Redesigning a helical minibinder against a bacterial chemoreceptor protein

The target was a methyl-accepting chemotaxis protein from Acidithiobacillus thiooxidans, possibly only one domain of it. Proteins of this family help bacteria sense chemicals and steer toward or away from them.

Target sequence: MADEVRSLAAHVQEATVEIRESMEQIADSGKAMQEKNSAVQEQTAGVDSVVQRLLDKSHHLRKMTTRLQFEATQETHQHFVEVALRESEKGTQALSPDHLPLPMDSHACRLGKWYDGTGRMQFASLRGFQDLAVPHQQIHQLAVQLLQAAQEDSPDLP

The site lies almost entirely on target helices. Its floor is greasy, with Phe70, Val81, Leu85, Leu111, Trp114, Phe123, Phe129, Leu132, Ile139, Leu142 and Leu146. Charged residues surround it, among them Lys63, Arg67, Glu71, Glu82, Glu89, Asp131, Glu152 and Asp153. The binder was a 65-residue minibinder with two helices joined by a loop.

Starting binder sequence: MRRDDEVDRSLDAFRAFIRAWADFVREWARHDGGDDERRPIPRRVRRFYNRMMRFMPRFQRRRRR

Computed backbone of the complex, before any changes:
Amino acid sequence: MADEVRSLAAHVQEATVEIRESMEQIADSGKAMQEKNSAVQEQTAGVDSVVQRLLDKSHHLRKMTTRLQFEATQETHQHFVEVALRESEKGTQALSPDHLPLPMDSHACRLGKWYDGTGRMQFASLRGFQDLAVPHQQIHQLAVQLLQAAQEDSPDLP
Amino acid sequence: MRRDDEVDRSLDAFRAFIRAWADFVREWARHDGGDDERRPIPRRVRRFYNRMMRFMPRFQRRRRR
Repeated sequence: MADEVRSLAAHVQEATVEIRESMEQIADSGKAMQEKNSAVQEQTAGVDSVVQRLLDKSHHLRKMTTRLQFEATQETHQHFVEVALRESEKGTQALSPDHLPLPMDSHACRLGKWYDGTGRMQFASLRGFQDLAVPHQQIHQLAVQLLQAAQEDSPDLP
Repeated sequence: MRRDDEVDRSLDAFRAFIRAWADFVREWARHDGGDDERRPIPRRVRRFYNRMMRFMPRFQRRRRR
């Protein structure tokens, strides 16, 4: 009787210790899991922040690239007009229109291709865009006409 | 006389193009950015325009001198 009760008490005590140690391991695992979940949430927020910054930088780069293309467009058409004016002074010695820095056809230059393509898709509703077509065509036409008249020794061009 | 008329027509067309181009660039900046009304003209564009008007007096449509 006494030995049986003492043996049972020892088994109960041992089991209680094992349960306590198991509960401590479960608690430690739960804490580590919460910390990992918090770290994952922080990393997710960090990735989202980086993505937003990259999108902002991409937007700025696109605007800067577009602005540089617009400056180059203006410079190339300035150069085109300057060459045409300078060549018109040479009379029959002037370059053929085929040798000007831009094509004779306004639709064939870089601005013209953009205007008929991606530029139209993006900006067709803007009045400033619509108003480009005629002046752009005219500078190509008049430069060509100026050189043709000079080469033909026209009375309209000395 | 007639050469001067053809040169004047070409300069007028170029001036019209530059005006239309400047208007579009301003409108584009407002359309894309929504912050364009106070944006200064880039120095390269301003320098180019000023050089053209001074170096090539025909762009001013003056009565020669």

In the starting model, helix 1 of the binder did most of the work. Its Phe14, Phe17, Trp21, Phe24 and Trp28 lay along the greasy floor, while helix 2 added lighter contacts through Val45 and Phe48. All structures here are models, and every binding effect was predicted by scoring those modelled interfaces, not measured at the bench. Each variant was compared with the template, meaning the best design up to that point.

1. The first variant carried two substitutions, V7I and F48W. In the starting binder, Val7 on helix 1 touched the target's Leu85, and Phe48 on helix 2 rested against Gln78. With V7I and F48W, the binder was predicted to hold the target more firmly, and the variant became the template. Ile7 reached Leu146 as well as Leu85, while Trp48 had no steady contact in this model. The longer aliphatic side chain probably suited that greasy patch, but the whole pose also shifted, and the two changes were not separated.

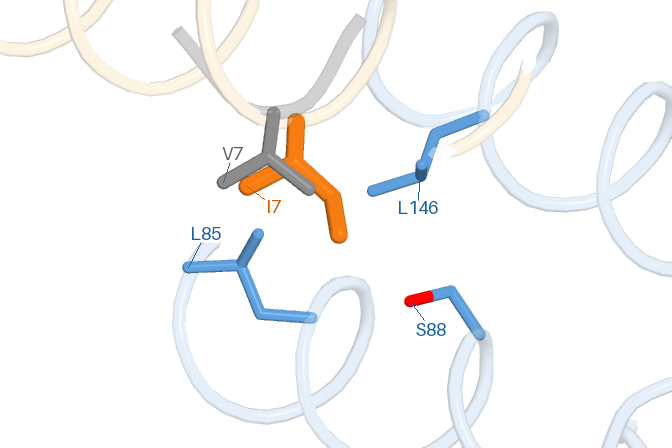
Close-up of V7I, with the old side chain in gray, the new one in orange, and target residues Leu85, Ser88 and Leu146 in blue. Dashes in these pictures mark polar contacts in a single prediction; the text follows the consensus of the predictions, so the two can differ.

2. The next variant combined A20Y on helix 1 with R54H on helix 2. Ala20 only grazed Gly128, Asp131, Leu132 and Pro135 of the target, and Arg54 had no steady contact. With A20Y and R54H, engagement with the target was predicted to be preserved, so the template stayed as it was. Tyr20 settled against Asp131 and Pro135, and His54 still touched nothing steadily. Trp21 lost a hydrogen bond to the backbone of Phe70, which may have offset the added contact.

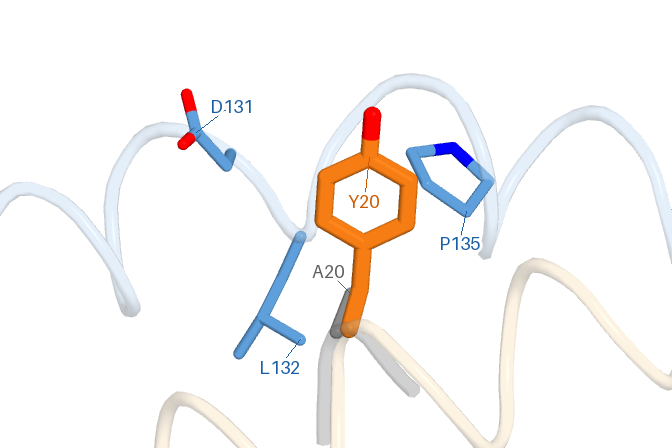
Close-up of A20Y beside target residues Asp131, Leu132 and Pro135.

3. This variant had a single substitution, M53F, on helix 2. Met53 leaned on the target's Ala72. Predicted binding by the M53F variant resembled that of the running best, and the change was not carried forward. Phe53 made no steady contact, and the pose shifted. The Ala72 contact was probably a minor one, since the prediction held up without it.

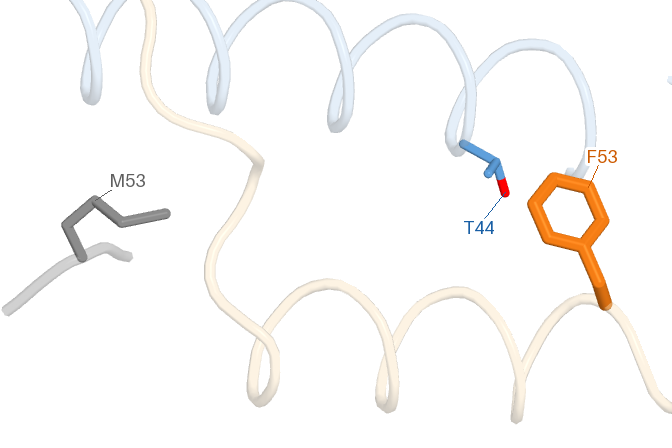
Close-up of M53F, with the old binder laid onto the new pose and target residue Thr44 drawn.

4. S10L replaced a small polar residue on helix 1. Ser10 barely met Leu142, Ala143 and Leu146 of the target. Owing to S10L, the complex was predicted to strengthen, and Leu10 entered the template. The new side chain packed against Val81, Leu85, Ile139, Leu142 and Ala143. The likely reason is a match of character, a greasy side chain among greasy neighbors. The gain came even though the backbones of Asp32 and Asp36 gave up hydrogen bonds to Lys63 and Arg67 as the pose shifted.

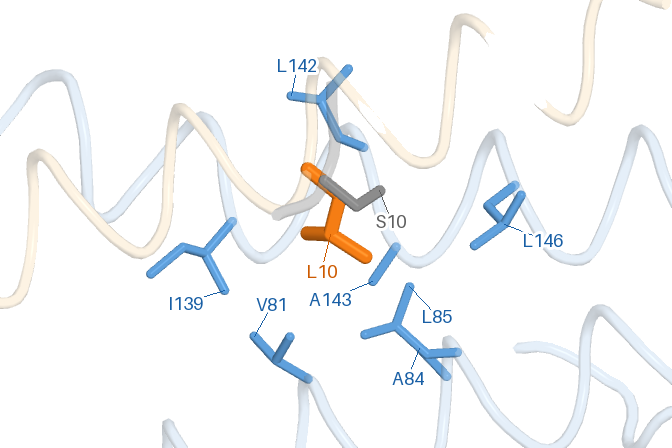
Close-up of S10L among target residues Val81, Ala84, Leu85, Ile139, Leu142, Ala143 and Leu146.

5. A20L and R46D came together. In the new template, Ala20 touched Asp131 and Leu132, and Arg46 on helix 2 had no steady contact. With both substitutions, the overall complex seemed more tightly bound in the prediction, and both were carried forward. Leu20 kept Asp131 but not Leu132, and Asp46 still touched nothing. Elsewhere, Arg2 met Ala149, Glu6 met Gln145 and Ile41 met Arg67, while Ile18 lost Gln74 and Glu27 lost its hydrogen bond to the backbone of Gly128. The local contacts do not explain the gain, nor do they show which substitution mattered.

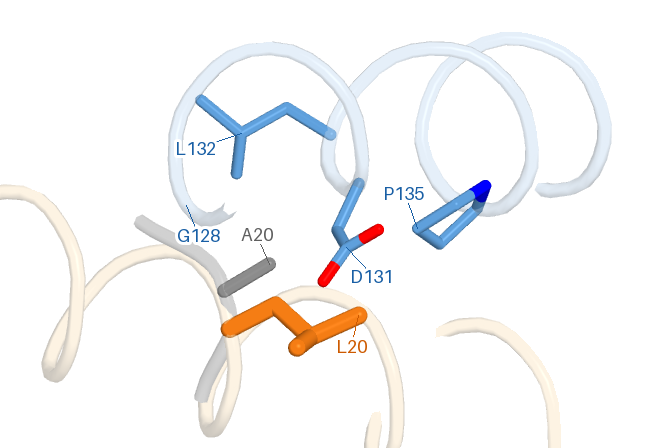
Close-up of A20L near target residues Gly128, Asp131, Leu132 and Pro135.

6. This variant paired R9A on helix 1 with I41T at the start of helix 2. Arg9 lay against the target's Leu142, and Ile41 against Arg67. Predicted affinity after R9A and I41T stood below that of the running best, so neither was kept. Ala9 still touched Leu142, but Thr41 lost Arg67. In the shifted pose, Arg2 also lost its salt bridge with Glu152 and its contact with Ala149. Threonine is smaller and more polar than isoleucine, which may have cost contact, though this pair alone cannot assign the blame.

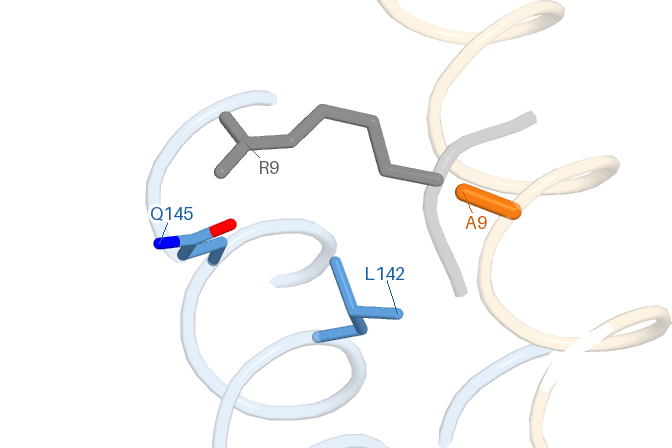
Close-up of R9A with target residues Leu142 and Gln145.

7. E37D shortened an acidic side chain in the loop between the helices. Glu37 had no steady contact with the target. With E37D, the binder was predicted to hold the target just as firmly, and the template did not change. Asp37 made no steady contact either. The charge was the same before and after, and the residue sat away from the target, so a level result is unsurprising.

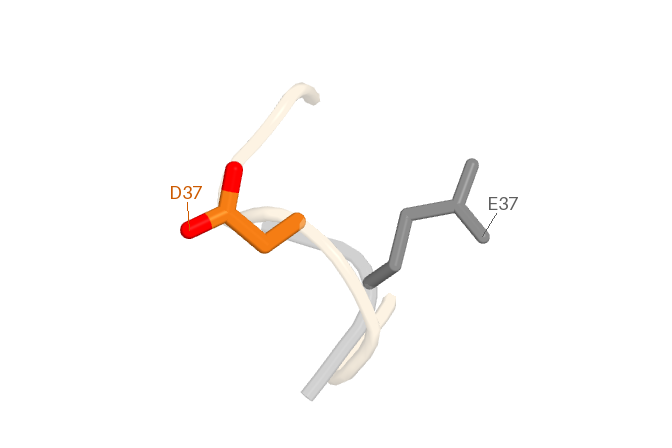
Close-up of E37D, where no target residue is near enough to be drawn.

8. Here E37D was joined by H31R, near the end of helix 1. Neither His31 nor Glu37 touched the target steadily. With the two substitutions, engagement with the target was again predicted to be preserved, and the template stayed in place. Arg31 now lay against Leu126, while Asp37 remained free of contact. Arg62 also came close to Arg86 of the target, a pairing of like charges that may have worked against the small gain at Leu126.

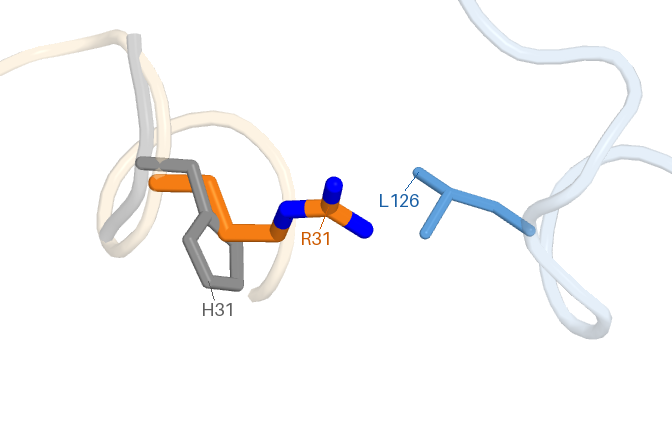
Close-up of H31R beside target residue Leu126.

9. F24L and F55Y changed one aromatic residue on each helix. Phe24 sat among Phe70, Trp114, Phe123, Gly128, Phe129 and Leu132, and Phe55 packed against Glu82 and Leu85. Predicted binding by this double variant trailed that of the running best, and it was set aside. Leu24 kept Trp114, Phe123 and Phe129, while Tyr55 lost both of its contacts. Arg2 and Glu6 also lost theirs near the far end of helix 1. The added polarity of tyrosine may have suited Leu85 poorly, but the pair leaves the cause open.

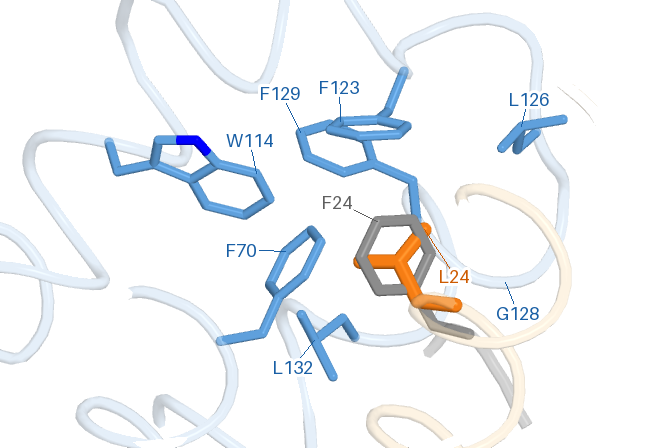
Close-up of F24L among target residues Phe70, Trp114, Phe123, Leu126, Gly128, Phe129 and Leu132.

10. H31R was then tried alone. His31 had no steady contact in the template. Owing to H31R, the complex was predicted to stay intact as before, with no change to the template. Arg31 again rested on Leu126. One more contact at the edge, made by a charged side chain against a greasy residue, was probably worth little.

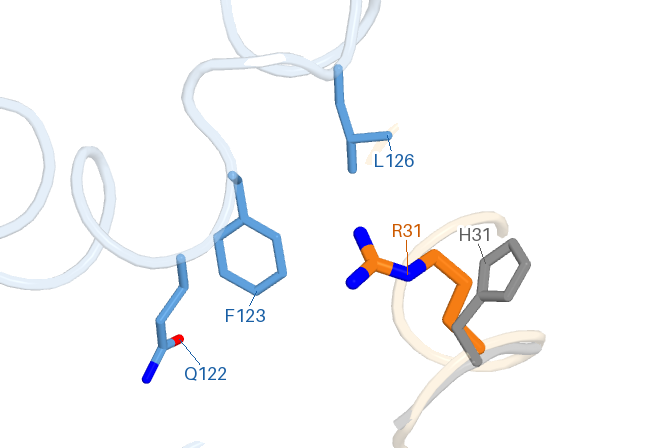
Close-up of H31R near target residues Gln122, Phe123 and Leu126.

11. G33L, at the end of helix 1, came with V45A on helix 2. Gly33 lightly touched the target's Lys63, and Val45 lightly touched Gln74. With both substitutions, the overall complex seemed far more loosely bound in the prediction, and the template was kept. Leu33 packed on Lys63, Ala45 lost Gln74, and Arg3 and Glu6 picked up Asp153 and Ala149. These contacts do not explain so large a drop, and the two changes were never separated.

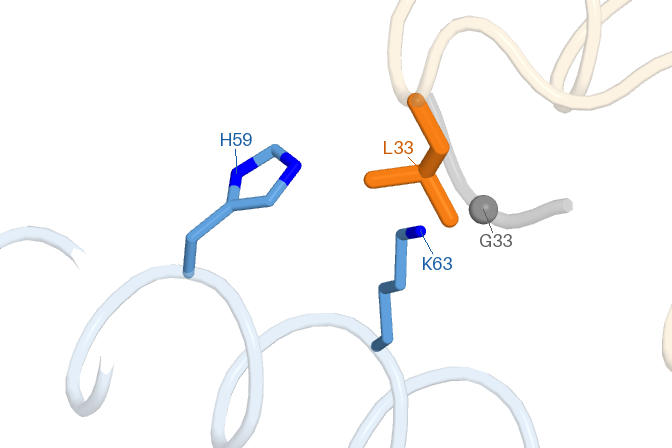
Close-up of G33L with target residues His59 and Lys63.

12. W48I and M52E altered neighboring turns of helix 2. In the template, Trp48 packed on Gln74 and hydrogen-bonded to Gln78, and Met52 also lay on Gln78. Predicted affinity after the two substitutions stood below that of the running best, and neither was adopted. Ile48 only brushed Gln74 and Gln78, and Glu52 only brushed Gln78 and Glu82. Isoleucine cannot form the side-chain hydrogen bond that tryptophan can, and Glu52 brought a negative charge near Glu82. Either could have contributed.

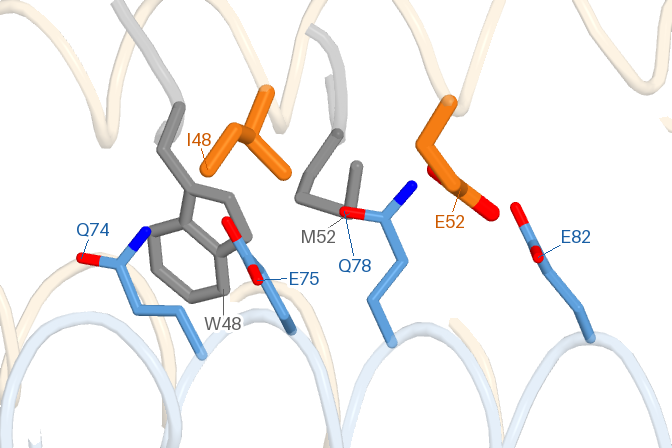
Close-up of W48I and M52E facing target residues Gln74, Glu75, Gln78 and Glu82.

13. F24L was next tested by itself, removing the phenylalanine that touched Phe70, Trp114, Phe123, Gly128, Phe129 and Leu132. With F24L, the binder was predicted to hold the target about as firmly, and Phe24 stayed in the template. Leu24 kept Trp114, Phe123 and Phe129, while Phe17 and Leu20 both gained Leu132. Those neighbors may have made up for the smaller side chain. This also suggests that F24L alone did not account for the weaker F24L and F55Y variant.

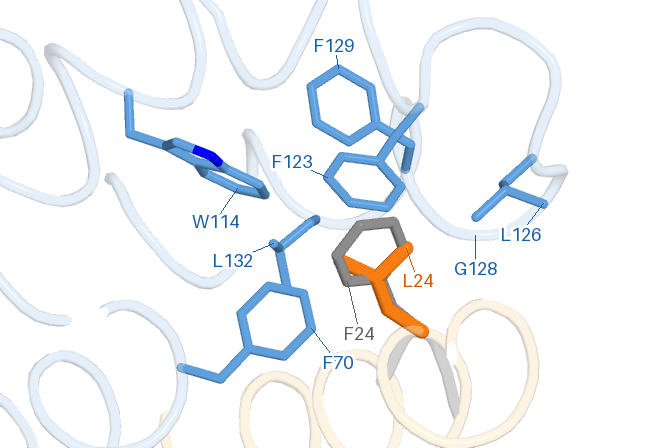
Close-up of F24L alone, with target residues Phe70, Trp114, Phe123, Leu126, Gly128, Phe129 and Leu132.

14. F24L and H31R were combined, changing the same aromatic contact and the same unengaged histidine as before. With the pair, engagement with the target was predicted to be preserved, and the template was retained. Leu24 kept its three aromatic partners. Arg31 now touched Phe123 and hydrogen-bonded to the backbone of Gln122. As with each change alone, the new contacts appeared to balance what was lost without adding a net benefit.

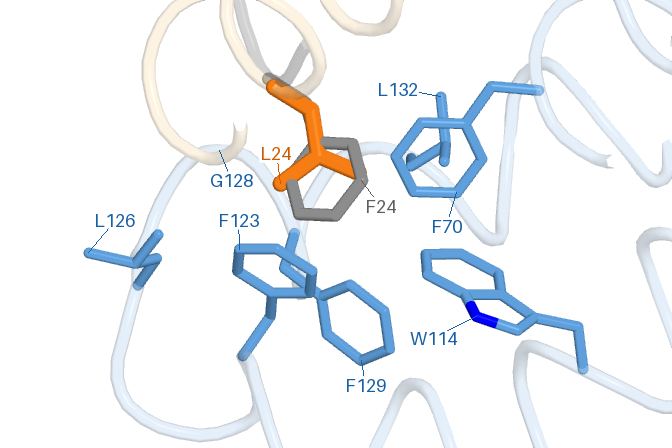
Close-up of F24L in the variant that also carried H31R, with target residues Phe70, Trp114, Phe123, Leu126, Gly128, Phe129 and Leu132.

15. W21L and D23T fell close together on helix 1. Trp21 packed on Phe70, Thr73, Gln74, Leu111 and Leu132 and hydrogen-bonded to Gln74, while Asp23 had no steady contact. Predicted binding by this variant trailed that of the running best, and the template was unchanged. Leu21 kept only Phe70 and Leu132, and Thr23 touched nothing. The likely reason is that leucine is smaller and cannot form the lost hydrogen bond, although D23T was not tested apart.

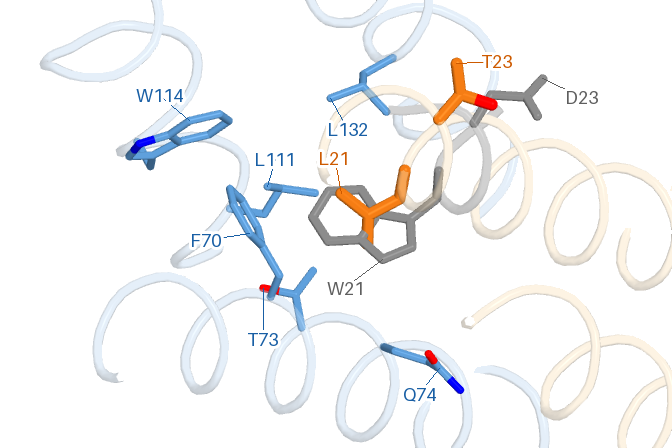
Close-up of W21L and D23T near target residues Phe70, Thr73, Gln74, Leu111, Trp114 and Leu132.

16. The last variant joined F24L to I41T, so the broad aromatic contact of Phe24 and the Ile41 contact with Arg67 were both altered. Owing to this pair, the complex was predicted to weaken, and neither substitution was carried forward. Leu24 kept Trp114, Phe123 and Phe129, but Thr41 lost Arg67, and Arg2 again lost Ala149 and Glu152. Since F24L alone held level, suspicion falls on I41T, which was also present in the weaker R9A variant. It was never tried alone.

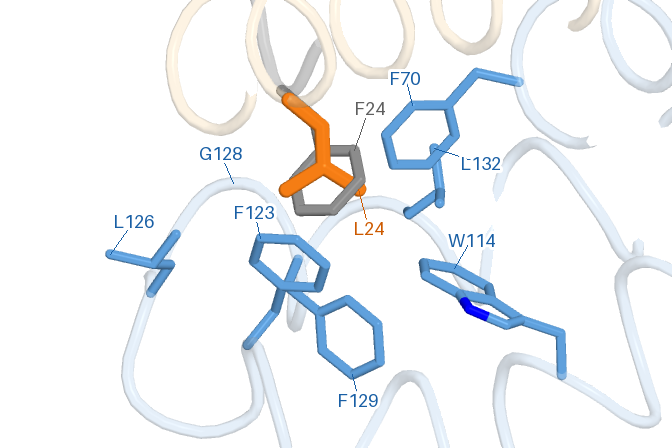
Close-up of F24L in the variant that also carried I41T, with target residues Phe70, Trp114, Phe123, Leu126, Gly128, Phe129 and Leu132.

The best design overall was therefore the template set by the A20L and R46D variant. It carried V7I, S10L, A20L, R46D and F48W, and was predicted to bind far better than the starting binder.

Final binder sequence: MRRDDEIDRLLDAFRAFIRLWADFVREWARHDGGDDERRPIPRRVDRWYNRMMRFMPRFQRRRRR

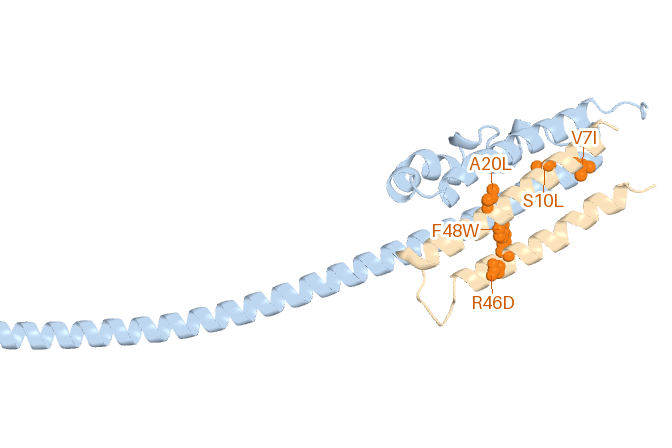
The whole final complex, with the target in pale blue, the binder in pale orange, and the side chains that differ from the start as orange spheres.

What this target wants from a binder

The predictions favor a helix 1 that keeps a continuous greasy face on the target. The clearest lesson is at position 10, where leucine alone improved on serine among Val81, Leu85, Ile139, Leu142 and Ala143. Isoleucine at 7 and leucine at 20 fit the same picture, but each arrived with a partner. Position 21 appears to want tryptophan, which offers both bulk and a hydrogen bond to Gln74. Position 24 needs a greasy side chain, though phenylalanine and leucine were predicted to serve about equally.

On helix 2, the predictions favor keeping Ile41 against Arg67, Trp48 and Met52 by Gln74 and Gln78, and Phe55 by Leu85. Each was replaced only alongside another change, so these are leanings, not settled rules. Positions 31, 37 and 53 tolerated the substitutions tried.

Around the rim, opposite charges look suitable. In the final model, Arg2 and Arg3 paired with Glu152 and Asp153, Asp35 and Asp36 with Lys63 and Arg67, and Arg44 and Arg62 with Glu71 and Glu89. None of these pairs was tested directly, but Arg2 lost its contacts in several of the weaker variants. What to avoid, on this evidence, is a polar residue facing the greasy floor, a smaller side chain in place of Trp21, extra acid near Glu82, and the G33L and V45A pair, whose large predicted cost remains unexplained.